Researcher: How can a minibinder cover exposed hydrophobic side chains while satisfying the backbone groups and charges around them? That is the problem posed by this site on a glutamine amidotransferase-related protein from Limosilactobacillus fermentum.

The target, possibly a single domain: MLTLIDYGAGNAHSVQKAFAYLGAKTVLTNDAKQVVSSDGIILTGIGTYQSGMTNLMQRHLIGPIRRAVEQGVPLLGIGLGMELLFDYSTEGGLIPGLGLIKGQVT

The 92-residue starting binder: MEEIKVSRKSEINILAIPRKGDKIVGGVTISDGNITVFFNDDDDDDDYRIFRITSRNTRSALNLILKYISGVKDPKIRRILEIFYKLILLLL

Backbone model:
Amino acid sequence: MLTLIDYGAGNAHSVQKAFAYLGAKTVLTNDAKQVVSSDGIILTGIGTYQSGMTNLMQRHLIGPIRRAVEQGVPLLGIGLGMELLFDYSTEGGLIPGLGLIKGQVT
Amino acid sequence: MEEIKVSRKSEINILAIPRKGDKIVGGVTISDGNITVFFNDDDDDDDYRIFRITSRNTRSALNLILKYISGVKDPKIRRILEIFYKLILLLL
């Protein structure tokens, strides 16, 4: 089962429709247990790096996402979600990211 | 070690094709006619190596992703990555 991370950053609906067009069922959730037990996770979003990381933090999703990846769960980052996978961003100040990919967003 | 910089706000930023095992990183970014492809690669010290290929040839970049996916031995993981690949194709 594929989990689309619900952290309130927009465009999740459009991505979910795209997966549905391919015949792949997705569940939009912010439940940490569901995230870690998924067959694959998708992180999408629109907005600033800071707003994205703040939204993930407020929903307690940073740890679960990192844990899922460490356990070998496939992750697809799209748009803002792809940017958040990096160590940090320097756009608008130094803002730490998920640290799943060595590098930065500028 | 190569540090990846992503500097663009493009219509399509697609990343993360996981590898079997620990940290799973790979994917494609498309920005202003440039395609940047990332792949996990195992090396001798249990880390993965990320390399970046910037190309105006979308087909070549997608072929690299598909080659990486075909090398994934876990069939469950490979199937998920194939679904992600199909989504990337749909978003282009």

Modeller: All structures and binding outcomes here are computed predictions, not laboratory measurements. Each mutant is built on, and compared with, the best binder so far, called the reference.

Researcher: What happens with the binder substitutions leucine 15 to valine and arginine 19 to lysine?

Modeller: Both sit in the second strand, where Leu15 touches target Leu85 and Ile101 and Arg19 has no lasting partner. Predicted affinity is essentially unchanged, so the reference stays. Val15 only grazes target Leu75 and Leu76, and Lys19 remains free, suggesting some tolerance for a shorter side chain at 15.

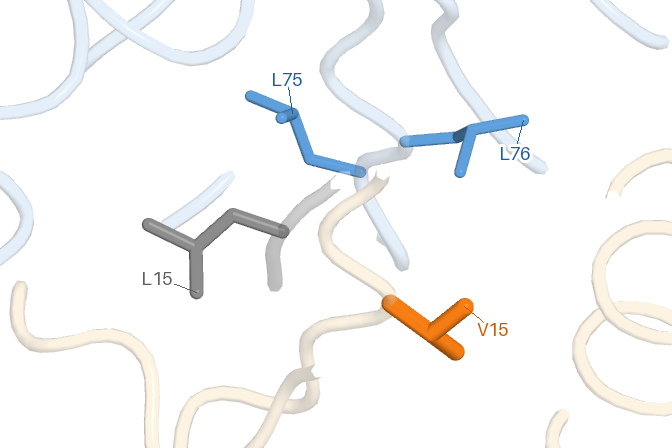
Leucine 15 to valine, with the old binder overlaid on the new pose, shows the old side chain gray, the new orange, and target Leu75 and Leu76 blue. In every panel, a dashed line is a polar contact in that particular model; the discussion ignores those that don't recur across predictions.

Researcher: And isoleucine 83 to phenylalanine with leucine 87 to tyrosine, in the second helix?

Modeller: Both original residues touch target Phe19, and Leu87 also meets Ala18 and Leu22. The mutant ties in silico and is set aside. Phe83 lies against target Leu22, Gly23 and Ala24, while Tyr87 trades Leu22 for Leu76 and Ile78. This surface apparently accommodates rings without rewarding them.

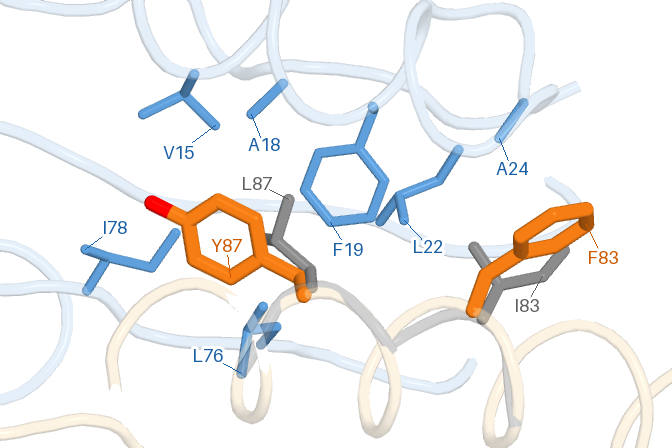
Isoleucine 83 to phenylalanine and leucine 87 to tyrosine appear near target Phe19, Leu22 and Leu76.

Researcher: What about phenylalanine 84 to histidine?

Modeller: This helix residue nestles among target Phe19, Ile42, Pro74, Leu75 and Leu76. Predicted affinity decreases. Histidine loses Phe19 and Ile42, probably because its smaller, polar ring fills the hydrophobic pocket poorly.

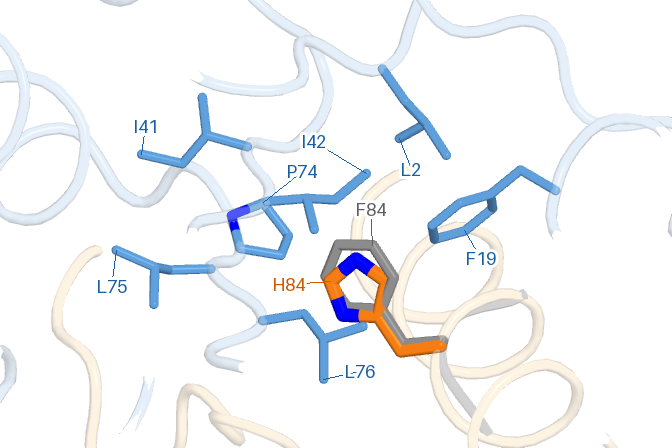
Phenylalanine 84 to histidine is shown among target Phe19, Ile42 and Leu76.

Researcher: Lysine 5 to threonine with proline 18 to valine?

Modeller: These strand residues touch target Gln104 and Pro74, respectively. The mutant outperforms the reference in silico and replaces it. Both contacts persist, while binder Arg8 gains target Thr48 and a backbone hydrogen bond with Thr106, and binder Asn13 bonds to target Glu83. Beta-branched residues favor strands and may steady the backbone, though neither substitution is isolated.

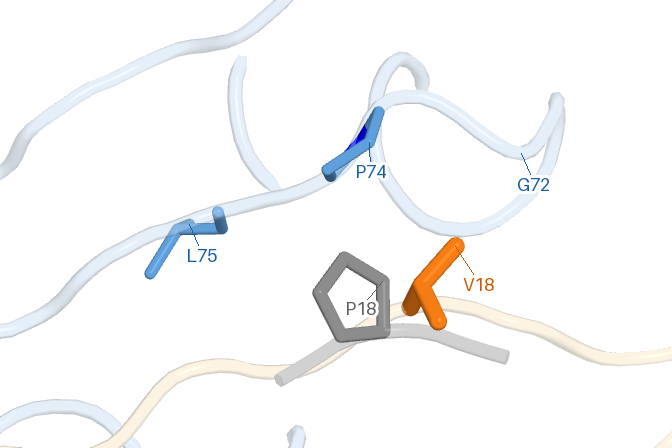
Proline 18 to valine appears beside target Gly72, Pro74 and Leu75.

Researcher: How about arginine 8 to asparagine, isoleucine 80 to asparagine and leucine 91 to arginine?

Modeller: Loop residue Arg8 forms salt bridges with target Glu83 and Glu91 and bonds to the Gly47 backbone. On the helix, Ile80 touches target Leu2, Asp39 and Pro74, and Leu91 meets target Ile78. This mutant underperforms in silico. The salt bridges vanish, Asn80 bonds to the Asp39 backbone but leaves Pro74, and Arg91 scarcely reaches Ile78. Any of these losses could contribute.

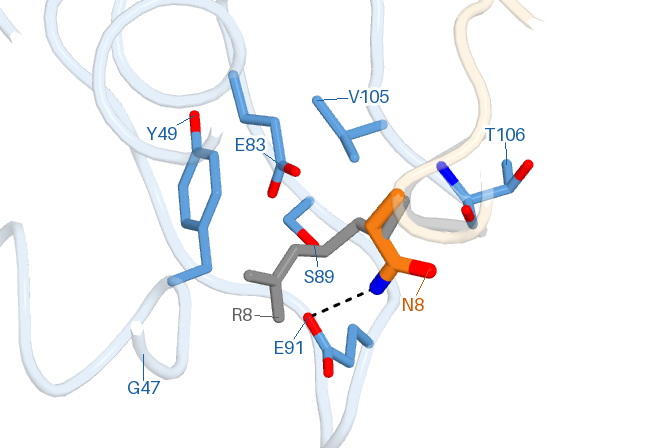
Arginine 8 to asparagine is drawn with target Gly47, Glu83 and Glu91.

Researcher: And arginine 8 to asparagine alone?

Modeller: Besides those polar partners, Arg8 touches target Thr48 and Val105. Predicted affinity again decreases. Asn8 bonds to target Glu91 and keeps backbone pairing with Thr106, but seems too short and neutral to replace arginine between the glutamates.

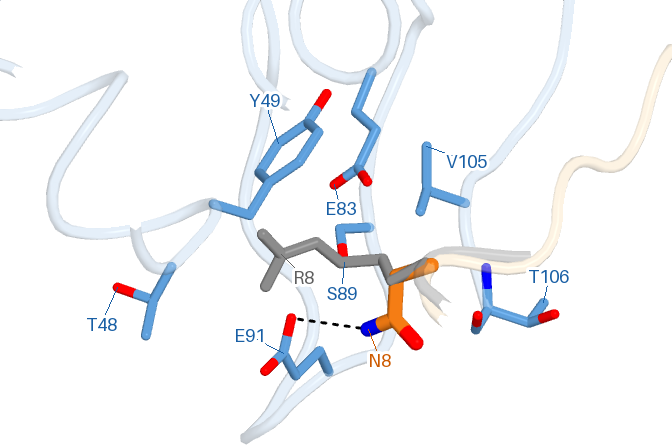
Arginine 8 to asparagine is drawn with target Thr48, Glu83 and Glu91.

Researcher: Methionine 1 to tyrosine with leucine 90 to tyrosine?

Modeller: Terminal Met1 touches target Lys102, and helical Leu90 covers target Ala18, Tyr21 and Leu22. Predicted affinity holds level, and the reference stands. The tyrosines keep those partners except Leu22, so their extra bulk seems to add little.

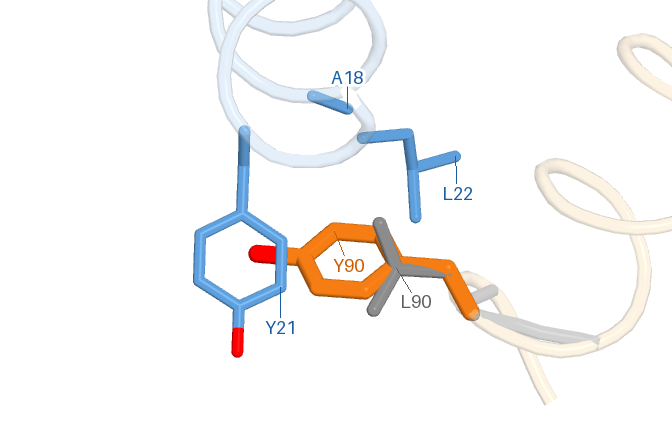
Leucine 90 to tyrosine appears beside target Ala18, Tyr21 and Leu22.

Researcher: What do isoleucine 4 to valine and lysine 76 to leucine do?

Modeller: Ile4, in the first strand, touches target Phe86 and pairs with the Gln104 backbone. Helical Lys76 forms a salt bridge with target Asp39. Predicted affinity decreases sharply. Val4 keeps its partners, but Leu76 lies against target Leu2, Asp39 and Pro74 without pairing charges. The binder shifts, and its Leu15 loses target Gly77, Met82 and Ile101. Either substitution might cause that movement.

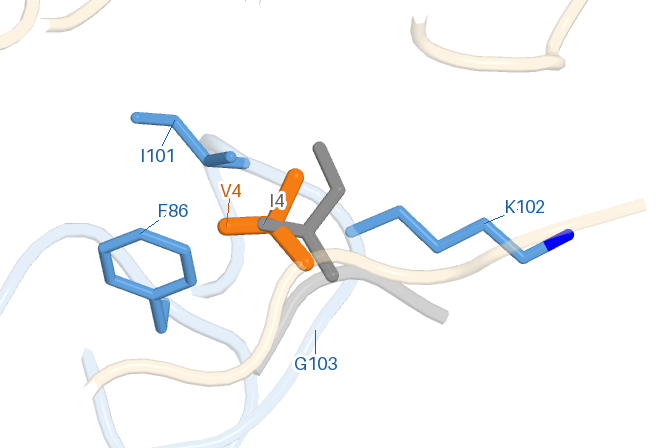
Isoleucine 4 to valine is shown near target Phe86 and Ile101.

Researcher: Glutamate 3 to threonine, glutamate 11 to aspartate and isoleucine 17 to lysine?

Modeller: In the loops, Glu3 bonds to target Tyr88, and Glu11 has no regular partner. Strand residue Ile17 sits among target Val69, Leu75, Leu100 and Ile101, pairing backbones with Leu75. The combination underperforms in silico. Lys17 keeps only Val69, while Thr3 and Asp11 merely brush the target. Placing charge in a hydrophobic patch is one plausible cost.

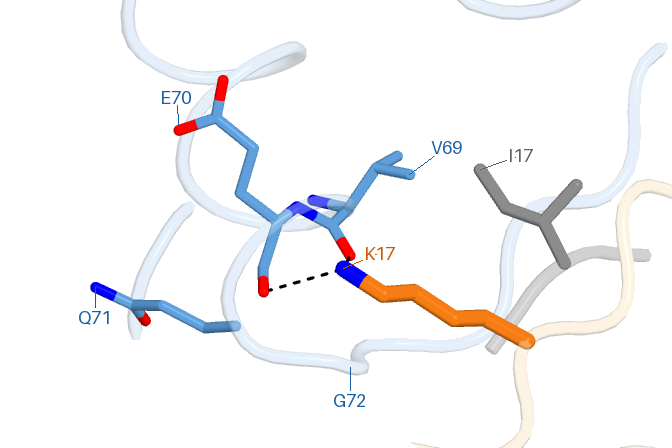
Isoleucine 17 to lysine appears near target Val69 and Glu70, with the old binder overlaid on the new pose.

Researcher: And isoleucine 17 to glutamate with leucine 87 to valine?

Modeller: Ile17 occupies that same patch, and Leu87 touches target Ala18, Phe19, Leu22 and Leu76. There is a decrease in predicted affinity. Glu17 loses the backbone bond and only skims target Pro74 and Leu75, while Val87 loses Ala18 and Leu76. Both probably reduce hydrophobic burial.

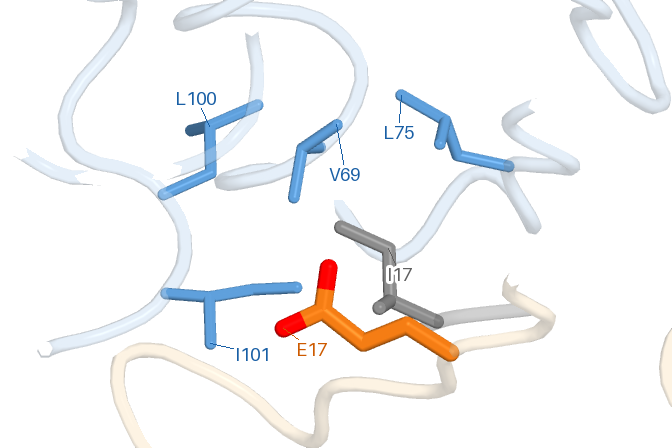
Isoleucine 17 to glutamate is drawn with target Val69, Leu75, Leu100 and Ile101.

Researcher: What about isoleucine 17 to leucine?

Modeller: Ile17 again starts against target Val69, Leu75, Leu100 and Ile101. Predicted affinity increases, making this the reference. Leu17 retains Leu100 and the Leu75 backbone bond. Staying nonpolar probably suits the patch, but the contacts do not explain leucine's advantage.

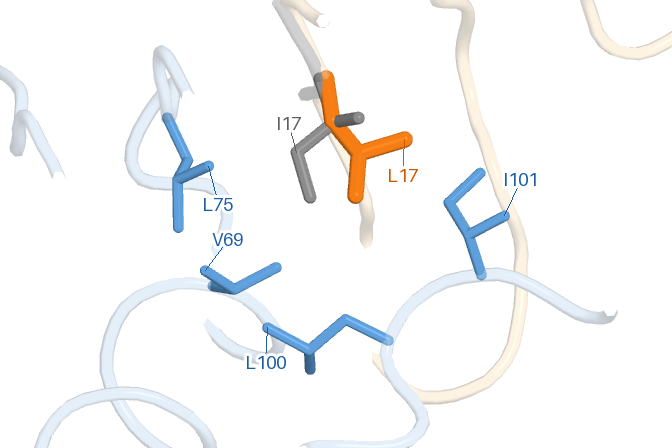
Isoleucine 17 to leucine is drawn with target Val69, Leu75, Leu100 and Ile101.

Researcher: Arginine 8 to methionine?

Modeller: Arg8 bridges target Glu83 and Glu91 and bonds to Gly47. Methionine underperforms it in silico. Met8 touches both glutamates and target Tyr49, but forms neither the salt bridges nor the Gly47 bond. Length without charge appears insufficient.

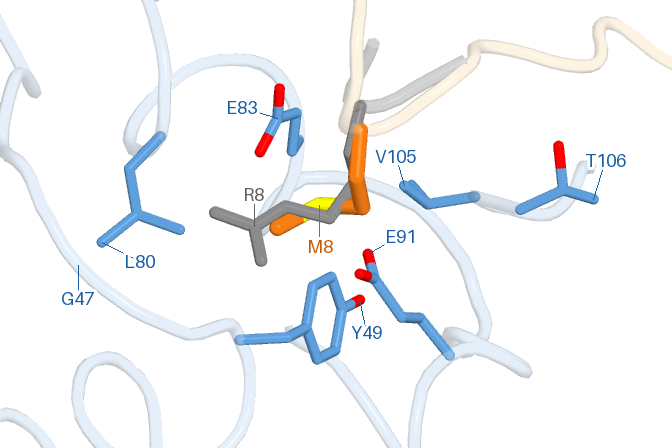
Arginine 8 to methionine appears among target Tyr49, Glu83 and Glu91.

Researcher: How do glutamate 3 to serine, valine 25 to leucine and leucine 87 to isoleucine fare?

Modeller: Glu3 touches target Lys102, third-strand Val25 has no stable target contact, and Leu87 meets target Ala18, Phe19, Leu22 and Leu76. The mutant outperforms in silico and becomes the reference. These contacts stay the same, while binder Met1 and Ile4 gain target Ile101, and binder Ile83 gains target Leu2. Subtle repacking may help, but no single substitution can take the credit.

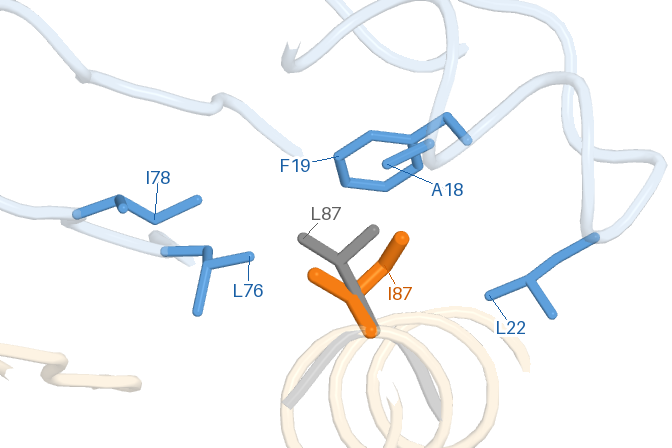
Leucine 87 to isoleucine is shown with target Ala18, Phe19, Leu22 and Leu76.

Researcher: Arginine 8 to serine, leucine 81 to arginine and isoleucine 87 to leucine?

Modeller: Arg8 holds the target glutamates, helical Leu81 touches target Pro74, and Ile87 has the partners just described. Predicted affinity decreases steeply. Ser8 bonds to target Glu91 and Thr106 without salt bridges, Arg81 loses contact, and Leu87 gives up target Ala18 and Leu76. Electrostatic and hydrophobic losses probably add together.

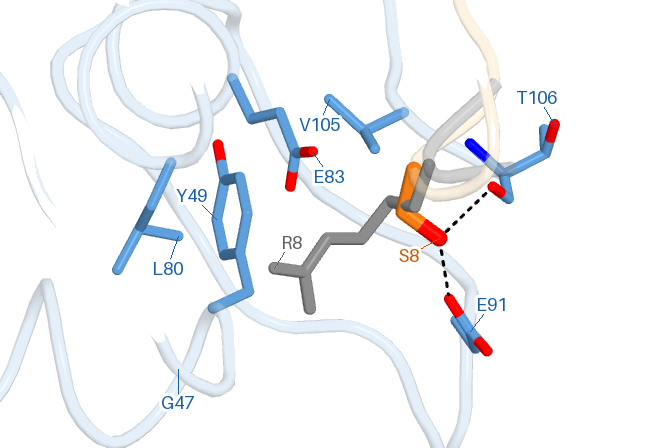
Arginine 8 to serine appears near target Glu83, Glu91 and Thr106.

Researcher: What of methionine 1 to tyrosine, leucine 15 to tryptophan and phenylalanine 38 to threonine?

Modeller: All the original residues, including fourth-strand Phe38, touch target Ile101, and Leu15 also meets target Met82, Leu85 and Phe86. The mutant underperforms by a wide margin in silico. Tyr1 moves to target Lys102, Trp15 loses Phe86, and Thr38 falls out of contact. Crowding at 15 or a gap at 38 could be responsible.

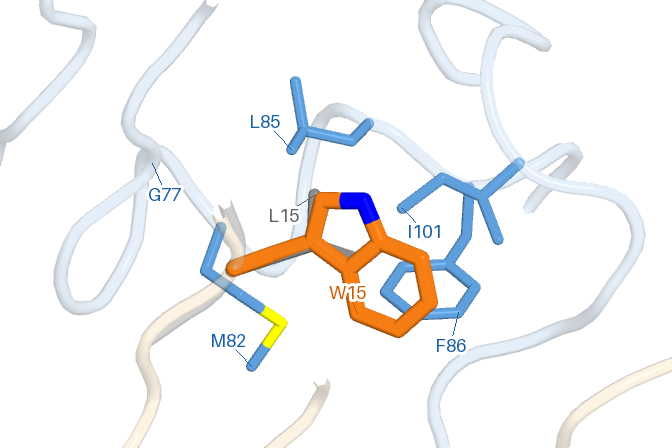
Leucine 15 to tryptophan is shown among target Met82, Leu85, Phe86 and Ile101.

Researcher: Serine 3 to methionine with isoleucine 80 to histidine?

Modeller: Ser3 touches target Lys102, and Ile80 meets target Leu2, Asp39 and Pro74. The decrease in predicted affinity is large. Met3 moves to target Gly103 and Gln104, His80 loses Pro74, and binder Met1 and Ile4 leave target Ile101. Like asparagine, histidine may be too polar at 80, although neither is seen alone.

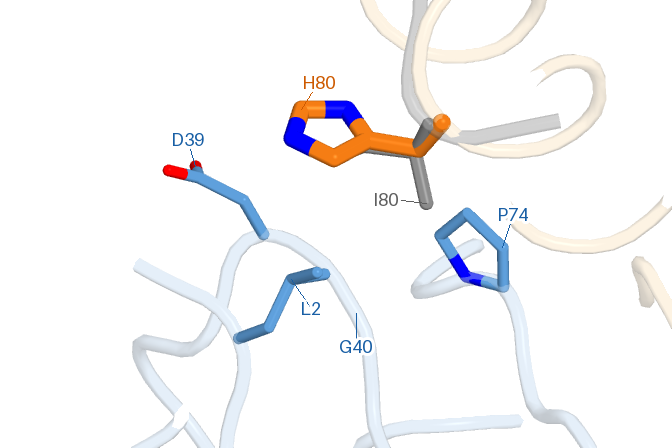
Isoleucine 80 to histidine appears beside target Leu2, Asp39 and Pro74.

Researcher: And isoleucine 4 to leucine, valine 6 to isoleucine and isoleucine 88 to valine?

Modeller: Ile4 touches target Phe86 and Ile101, Val6 meets target Met82 and Phe86, and helical Ile88 grazes target Leu76. Predicted affinity decreases. Leu4 loses Ile101, Ile6 adds target Glu83 and Val105, and Val88 still grazes Leu76. Backbone pairing survives, so side-chain shape may be the issue.

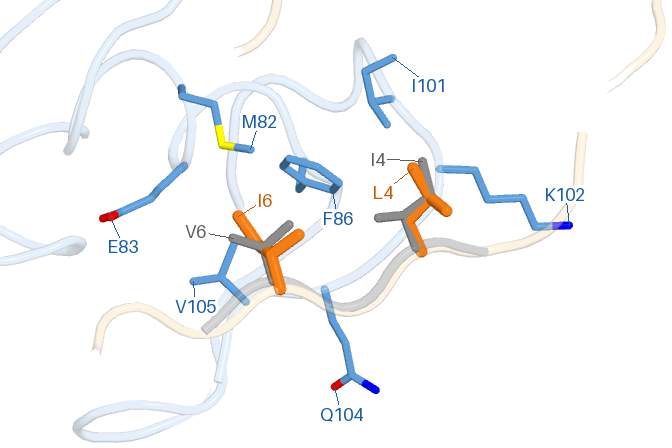
Isoleucine 4 to leucine and valine 6 to isoleucine appear with target Met82, Phe86 and Ile101.

Researcher: Alanine 16 to isoleucine with arginine 19 to lysine?

Modeller: In the second strand, Ala16 skims target Leu75 and Leu76, while Arg19 now touches target Val69 and bonds to the Gly72 and Leu100 backbones. This pair outperforms in silico and is carried forward. Ile16 still only skims, and Lys19 keeps Val69 and Leu100. The contacts do not explain the gain, though isoleucine's strand preference might.

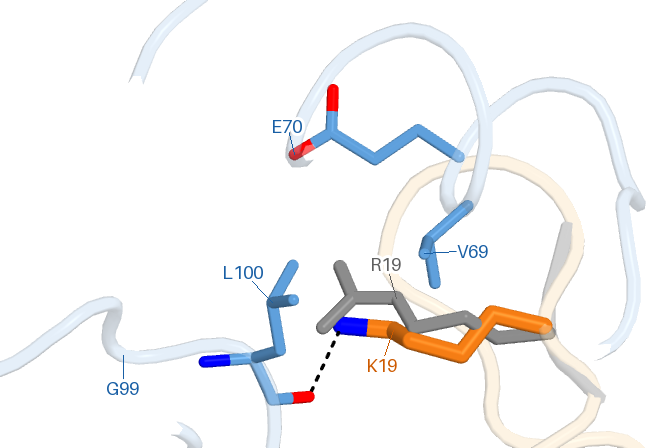
Arginine 19 to lysine is drawn with target Val69, Glu70 and Leu100.

Researcher: What about leucine 89 to alanine?

Modeller: This helix residue has no persistent target partner. Predicted affinity is about the same, so the reference stays. Ala89 also lacks a partner, which probably explains the tolerance, although binder Leu91 loses target Ile78.

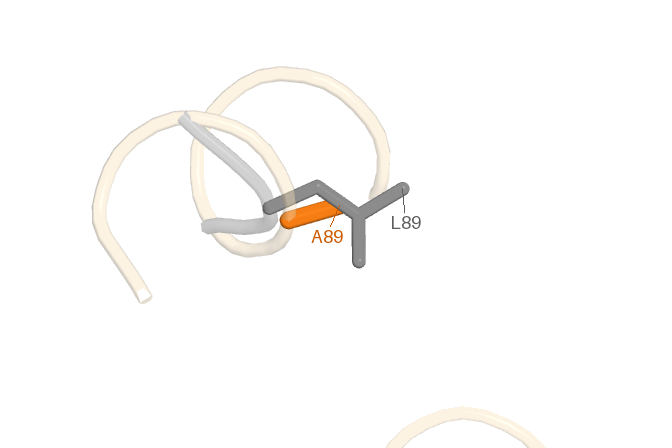
Leucine 89 to alanine is shown with no target residue near enough to draw.

Researcher: Which design comes out best?

Modeller: The current reference, which far outperforms the start in silico, carries Ser3, Thr5, Ile16, Leu17, Val18, Lys19, Leu25 and Ile87. Its interface is confidently predicted.

Its sequence: MESITVSRKSEINILILVKKGDKILGGVTISDGNITVFFNDDDDDDDYRIFRITSRNTRSALNLILKYISGVKDPKIRRILEIFYKIILLLL

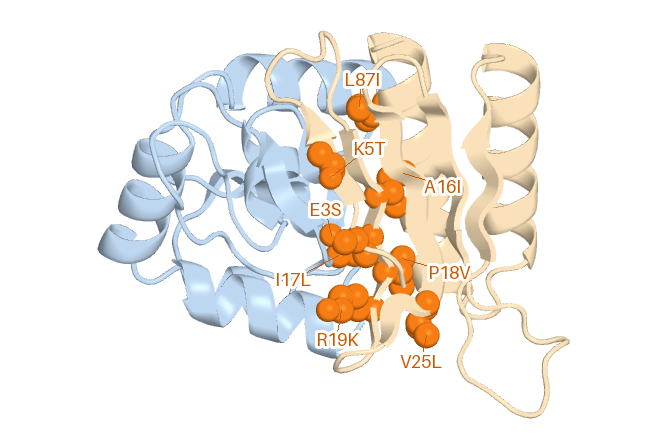
The final complex shows the target pale blue, the binder pale orange, and side chains differing from the start as orange spheres.

Researcher: So what does this target want from a binder?

Modeller: The predictions favor strands that pair with the target backbone while burying medium-sized aliphatic side chains: binder Ile4, Val6 and Leu15 around target Met82, Phe86 and Ile101, and binder Leu17 against target Leu100 and Ile101. Strand-forming neighbors may support them. In the loop, they favor Arg8, long and positive, between target Glu83 and Glu91.

On the helix, they favor a hydrophobic face of Ile80, Phe84 and Ile87 across target Pro74, Leu76 and Phe19. The clearest things to avoid are neutral replacements at binder position 8 and histidine at 84. Combined substitutions also argue, less directly, against charge at 17, polarity at 80, tryptophan at 15 and removing the Lys76 salt bridge.